Biochemist: The target is a MaoC domain protein dehydratase from Alphaproteobacteria, possibly just one domain of it: MTRTIATPGQFLEMVGEILGPSEPVTITQKMIDQFAEATGDHQWIHVDVDRASREMPGGKTIAHGYLTLSLLAGLQNAIYRVEGVGRAINYGANKLRLIAPVPVGSQVQLTQTISGAERIDGGVKVSIDNLFTIVGQERPVLAVETIGLFFDEPAA

The starting design is a 94-residue minibinder: MSPYNYWEEEGKVYLGVFADKEGGKLSDKAKEIIKIVIEESAKILDVKVSELKINLDPNKAFPAIIELTDDEWDRLFENLEEVVDDKILKVLRR

Here is the predicted structure of the unmutated complex.
Amino acid sequence: MTRTIATPGQFLEMVGEILGPSEPVTITQKMIDQFAEATGDHQWIHVDVDRASREMPGGKTIAHGYLTLSLLAGLQNAIYRVEGVGRAINYGANKLRLIAPVPVGSQVQLTQTISGAERIDGGVKVSIDNLFTIVGQERPVLAVETIGLFFDEPAA
Amino acid sequence: MSPYNYWEEEGKVYLGVFADKEGGKLSDKAKEIIKIVIEESAKILDVKVSELKINLDPNKAFPAIIELTDDEWDRLFENLEEVVDDKILKVLRR
Repeated sequence: MTRTIATPGQFLEMVGEILGPSEPVTITQKMIDQFAEATGDHQWIHVDVDRASREMPGGKTIAHGYLTLSLLAGLQNAIYRVEGVGRAINYGANKLRLIAPVPVGSQVQLTQTISGAERIDGGVKVSIDNLFTIVGQERPVLAVETIGLFFDEPAA
Repeated sequence: MSPYNYWEEEGKVYLGVFADKEGGKLSDKAKEIIKIVIEESAKILDVKVSELKINLDPNKAFPAIIELTDDEWDRLFENLEEVVDDKILKVLRR
């Protein structure tokens, strides 16, 4: 169930709060192949299904680490929604760790912790610790801190 | 791909050394990196190399895979990078 955050300012009261996990997204070979085409990264570990069946652990191709990261926006939209926002900006990210390979067929979930929030001119700067996990596994496959700017709606 | 990776499969945890092959063979640099990872892992875990659960197969994408307990994983995940990354970089720069 998606959490509604009534205004950007509400984040200031949410530091330490855990949101999610998201509904899982299944990583398909089609997704991996499309990401390879978009980025030019056609390394055999991602796209060569036959070779992966012989040489990879579990016999499967793996998603690009950055493909897993790129799922963040879609998964996050299912976790929370901010109202009263005029503009939201993906400001940056810190401490990216590509921890484990993500085999094709994996179901990936996102869990988020609000790690910081501070008032800025016209809005709030929010830091979020993001953990990506595979359904059925305890350990995360990717960790990253993201920073978002959420500006209040302008006065009419 | 990172030279070494951790993963979980069916309730077990692993540390593997990735090596792409040159001309269908495991390179001398890859062999040296495998040795570094195995030896430093044994040191951190306070065991002999012979006591590690290692699968070696030069024909696989991960020619060296170490099966770990949960405690061993925690210790390596916390400590291995600090010890091996400079050594691996030195091998790669040659």

Where does it sit?

Structural biologist: On target helix residues W44, I45, R54 and E55, and on loops including M56 to G58, R97 to P101 and G136 to P140. All structures and binding effects here are computed, not measured.

Biochemist: Binder strand residue Y6 grazes target I99 to P101, and V13 rests on target R139. Loop residue A61 meets target W44 and E55, and helical F77 covers target R97 and I99. Is Y6→F/V13→T/A61→Q/F77→A likely to reinforce the interaction?

Structural biologist: No, it is likely to undermine it badly, and no reliable complex emerges. Glutamine may crowd position 61 while alanine strips nonpolar surface from 77, but these effects cannot be separated.

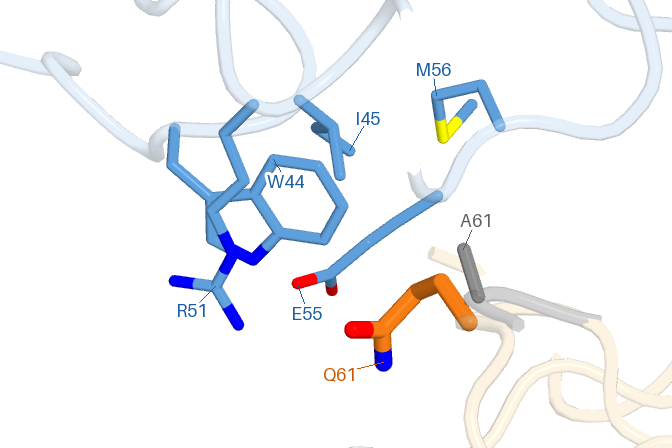
A61→Q near target W44 and E55, with the old side chain gray, the new one orange and target residues blue. The close-ups each come from a single predicted structure, whose polar contacts are dashed; only those that persist from model to model count as bonds in the text.

Biochemist: Binder N5, on the first strand, touches target P101. What is the net effect of N5→F/V13→R?

Structural biologist: A predicted net loss. F5 adds contact with target L98, and R13 pairs with target E138 but brings positive charge near target R139. That repulsion may explain why binder D70 loses its salt bridge to R139. Binder M1 also leaves target I45.

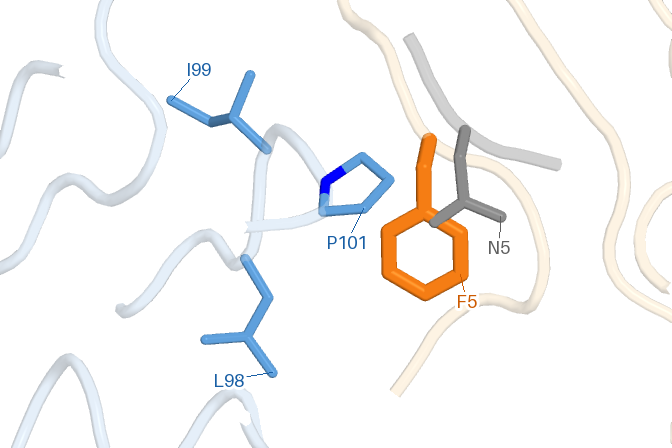
N5→F beside target L98, I99 and P101.

Biochemist: The binder's strand residue E8 hydrogen-bonds along target Q137 to R139, loop residue K60 contacts target R54 and E55, and helical D70 pairs with R139. Is E8→D/K60→V/D70→V an upgrade?

Structural biologist: No, a steep predicted downgrade, with no dependable pose. Aspartate may fall short of the target backbone, and valines cannot replace the side-chain hydrogen bond or salt bridge.

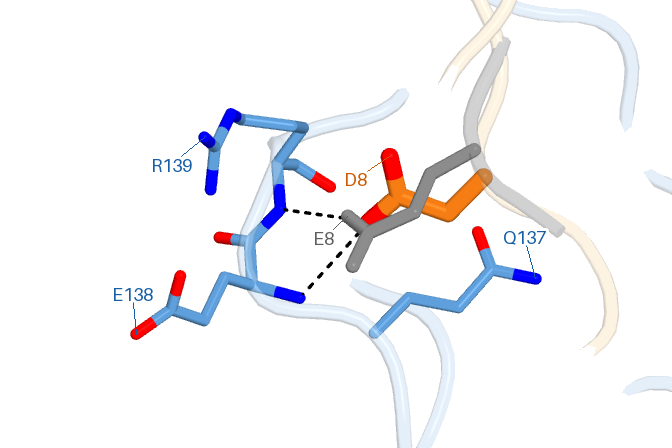
E8→D beside target Q137, E138 and R139.

Biochemist: Binder W73, on the second helix, lies against target R139. Weaker or stronger with Y6→L/V13→L/W73→Y?

Structural biologist: Stronger in the prediction, so this mutant becomes the running best. L6 makes a backbone-to-backbone hydrogen bond with target I99, while L13 and Y73 keep touching R139. The strand may sit closer to the target, though no edit earns credit alone.

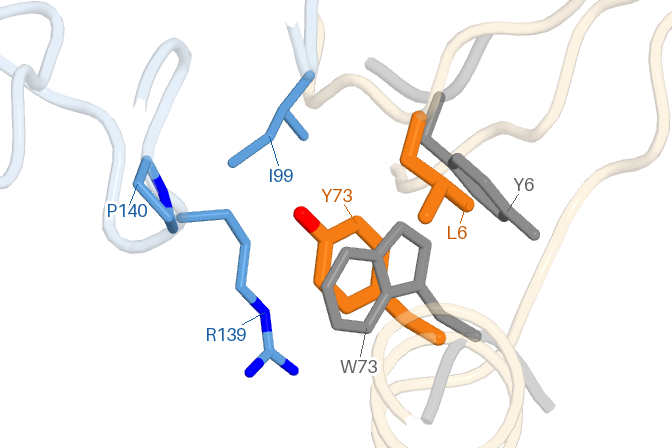
Y6→L/W73→Y with target I99, R139 and P140.

Biochemist: Binder strand residue E9 brushes target P57 and G58, loop residue N59 brushes target E55, and F77 now rests on target I99. How would you characterise E9→N/N59→Q/F77→D?

Structural biologist: Very unfavourable for predicted binding, and the placement is uncertain. Putting a charge against nonpolar I99 is a plausible cause.

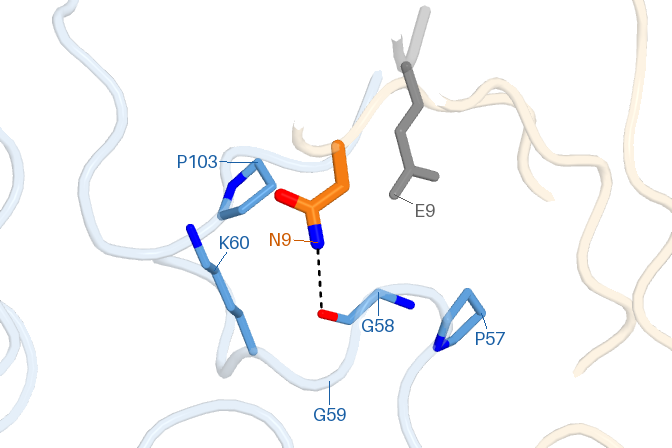
E9→N near target P57 and G58.

Biochemist: Binder S2, near the N-terminus, and helical V83 have no lasting target contact, while L13 touches target R139. Is S2→P/L13→D/V83→A likely to reinforce binding?

Structural biologist: No, it likely undermines it. Yet P2 reaches target L98, D13 forms a salt bridge with R139, and binder E8 and D70 gain contacts with that arginine. The contacts don't explain the loss.

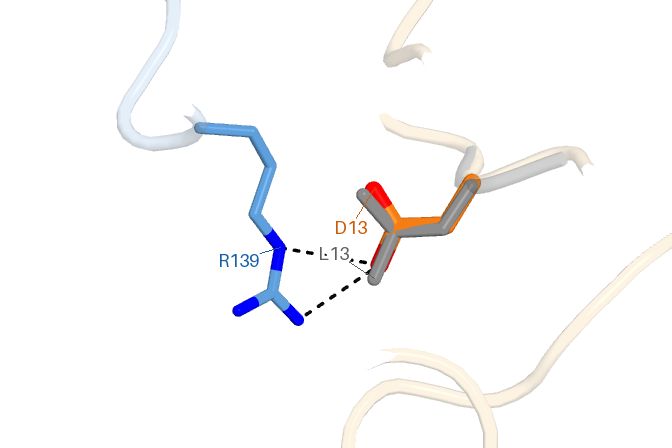
L13→D beside target R139.

Biochemist: Binder loop residue F62 lies on target P57, and F77 on target I99. What is the net effect of F62→Y/F77→Y?

Structural biologist: A predicted net gain, and both edits join the running best. Y62 stays on P57. Y77 covers target R97 as well as I99, with a backbone-mediated hydrogen bond to R97, and binder N5 now bonds to I99's backbone. Tyrosine probably suits these spots by preserving ring packing while adding a polar tip.

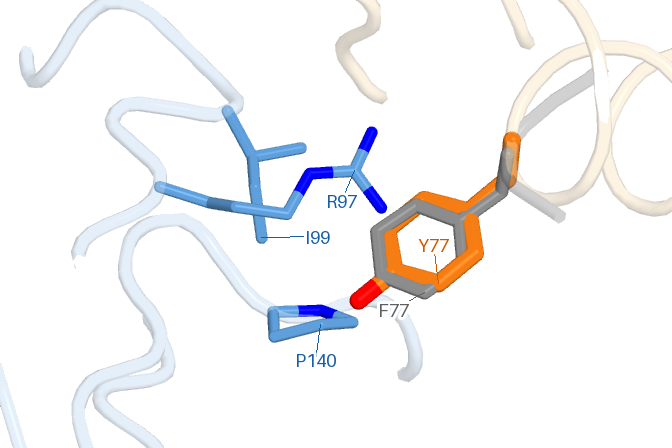
F77→Y with target R97, I99 and P140.

Biochemist: The binder's terminal M1 touches target I45 and I62, and A61 nestles against target W44 and M56, bonding to E55's backbone. On the binder helix, Y73 meets target R139 and E81 pairs with target R97. Is M1→S/A61→G/Y73→E/E81→Y an upgrade?

Structural biologist: No, a major predicted downgrade, without a trustworthy pose. Several packing surfaces and an ion pair are removed together, and glycine may loosen the loop.

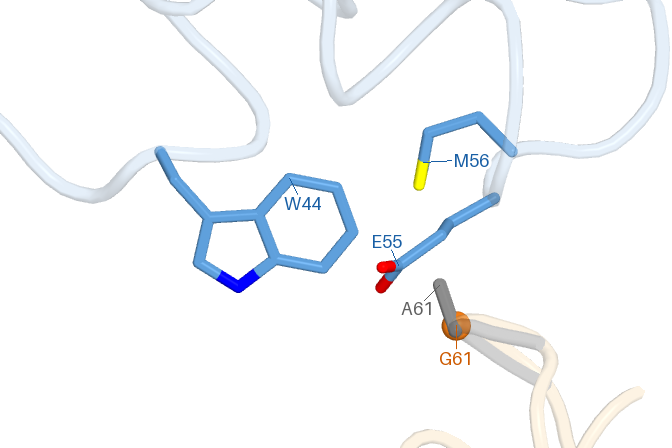
A61→G near target W44, E55 and M56.

Biochemist: Binder N5 bonds to target I99 and touches P101, while loop residue F18 rests on target I45. Weaker or stronger with N5→S/F18→G?

Structural biologist: Weaker, as modelled. S5 only skims I99 and P101, and G18 makes no lasting contact. Both replacements are probably too small to bridge the gap.

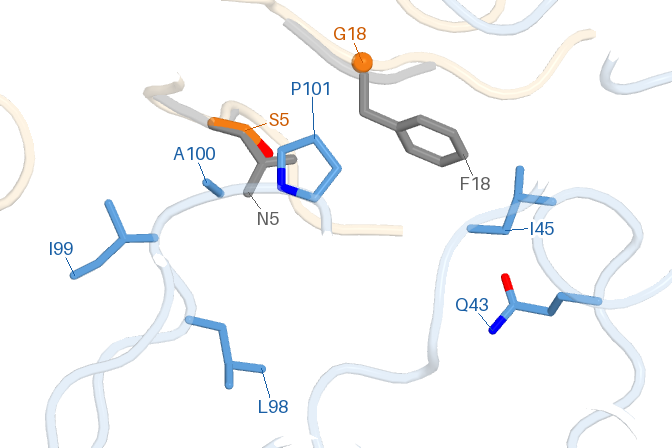
N5→S/F18→G with target I45, I99 and P101.

Biochemist: Binder loop residue D20 hydrogen-bonds to target W44, and Y77 spans target R97 and I99. How would you characterise D20→N/Y77→L?

Structural biologist: Unfavourable: predicted binding suffers. N20 keeps the W44 bond, whereas L77 retains I99 but loses R97. That points to the missing tyrosine, without isolating it.

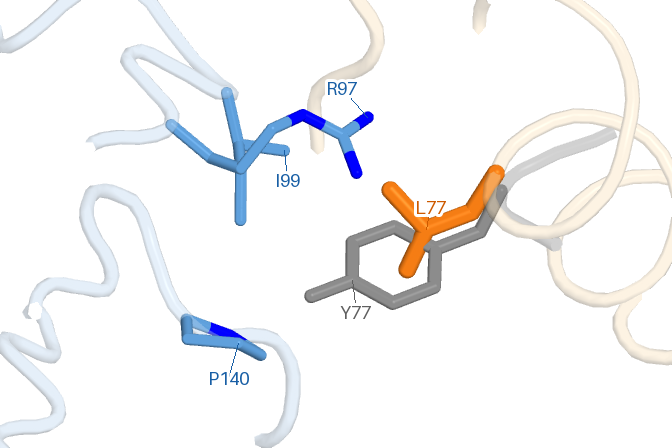
Y77→L with target R97, I99 and P140.

Biochemist: Binder S2 now grazes target L98, D20 bonds to target W44, and helical D85 and L89 have no regular target contact. Is S2→P/D20→E/D85→E/L89→E likely to reinforce the interaction?

Structural biologist: Yes, likely reinforced, and all these edits enter the running best. P2 settles on L98, and the longer E20 switches to target Q43. E85 and E89 stay off the interface, and binder E81 loses its salt bridge to target R97. The new contacts may help, although P2 also appeared in a losing mutant.

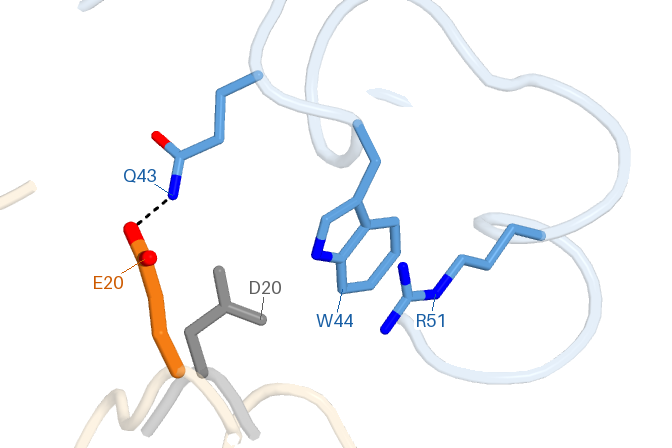
D20→E near target Q43 and W44.

Biochemist: Binder L6 bonds to target I99, and E20 to target Q43. Binder N59 skims target E55, while K60 lies on E55 and bonds to target R54's backbone. What is the net effect of L6→M/E20→D/N59→D/K60→E?

Structural biologist: A large predicted net loss. M6 keeps its backbone bond and binder E81 regains target R97, but D20 loses contact, E60 loses the R54 bond, and binder M1 leaves target I45 and I62. The acids at 59 and 60 probably also repel E55.

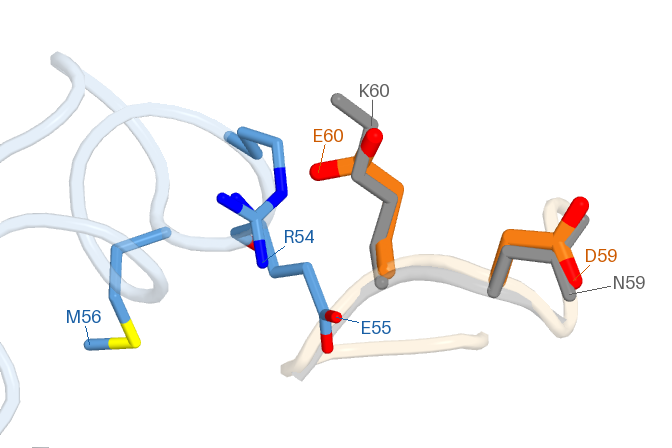
K60→E/N59→D with target R54, E55 and M56.

Biochemist: Binder L6 holds target I99, E9 brushes target P57 and G58, and Y77 covers target R97 and I99. Is L6→H/E9→Q/Y77→L an upgrade?

Structural biologist: No, a severe predicted downgrade. H6 and Q9 preserve their predecessors' contacts, but L77 again loses R97. Binder P2 and E20 also lose target L98 and Q43, suggesting a wider shift.

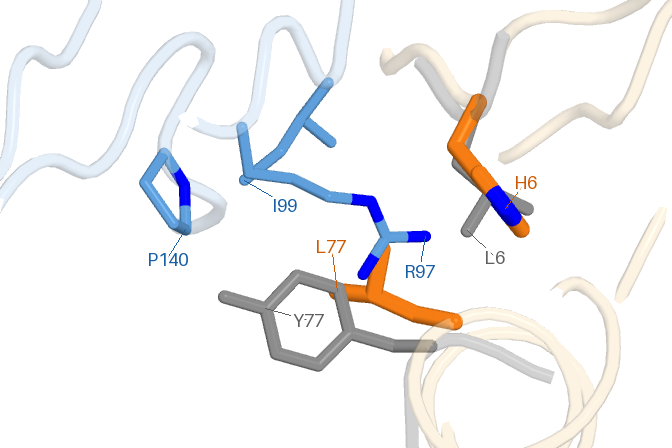
Y77→L/L6→H with target R97 and I99.

Biochemist: Binder L6, E8 and E20 hydrogen-bond to target I99, the Q137 loop and Q43 respectively, and Y62 lies on target P57. Weaker or stronger with L6→E/E8→D/E20→F/Y62→D?

Structural biologist: Predicted to be much weaker, with no convincing pose. Shortening E8, removing the polar group at 20 and placing acids by nonpolar I99 and P57 could all contribute.

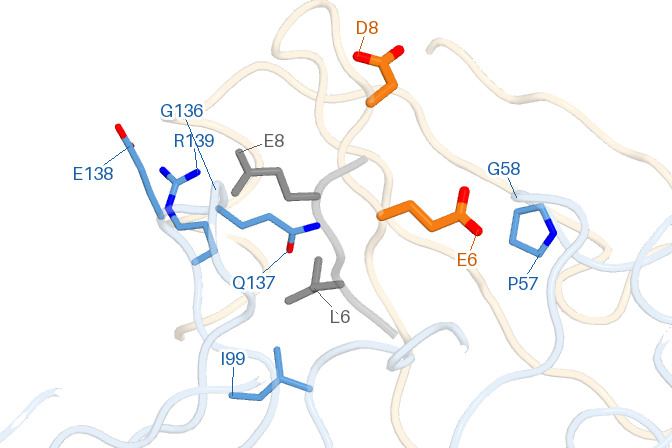
E8→D/L6→E overlaid on the earlier design's pose, with target I99 and Q137 to R139.

Biochemist: Binder E8 grips the target's Q137 to R139 backbone, and D70 pairs with R139. How would you characterise E8→L/D70→K?

Structural biologist: Strongly unfavourable for predicted binding, and the binder cannot be placed reliably. Leucine's side chain cannot accept hydrogen bonds, and lysine would be expected to repel R139.

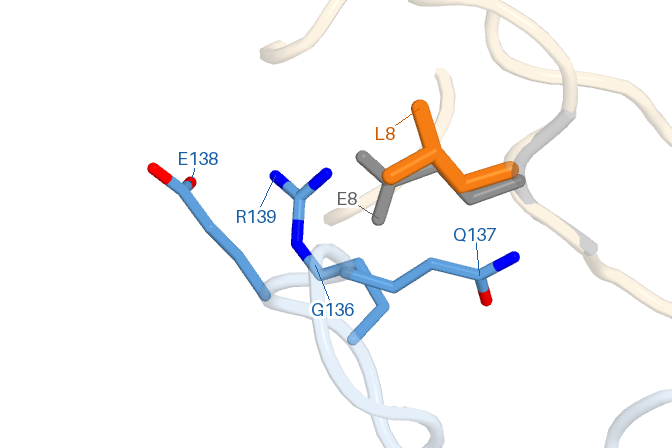
E8→L overlaid on the earlier design's pose, with target G136 to R139.

Biochemist: Which design is best overall?

Structural biologist: The one carrying S2→P/Y6→L/V13→L/D20→E/F62→Y/W73→Y/F77→Y/D85→E/L89→E. It is predicted to bind far better than the start, with a confidently modelled interface: MPPYNLWEEEGKLYLGVFAEKEGGKLSDKAKEIIKIVIEESAKILDVKVSELKINLDPNKAYPAIIELTDDEYDRLYENLEEVVEDKIEKVLRR

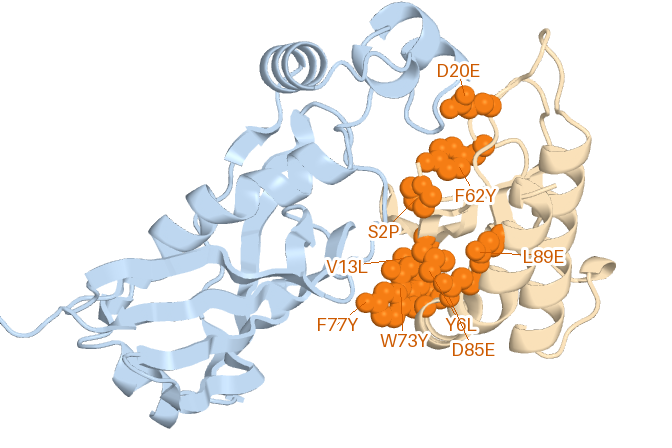
The final complex, with the target pale blue, the binder pale orange and side chains that differ from the start as orange spheres.

Biochemist: What does this target want from a binder?

Structural biologist: The predictions favour surrounding target R139 with packing from binder L13 and Y73 and negative charge from binder D70 and D74, while binder E8 bonds to the loop's backbone. Along target R97 to P101, they favour binder P2 for packing, N5 and L6 for hydrogen bonds, and tyrosine at 77.

Target P57 suits the binder's aromatic W7 and Y62, and target I45 suits nonpolar M1 and F18. Binder E20 bonds to target Q43, while K60 and small A61 fit against target E55.

The predictions argue against positive charge near target R139, acids near target E55, replacing binder E8 or A61, and losing the rings at binder 62 and 77. Since edits always came in groups, each single-position preference remains an inference.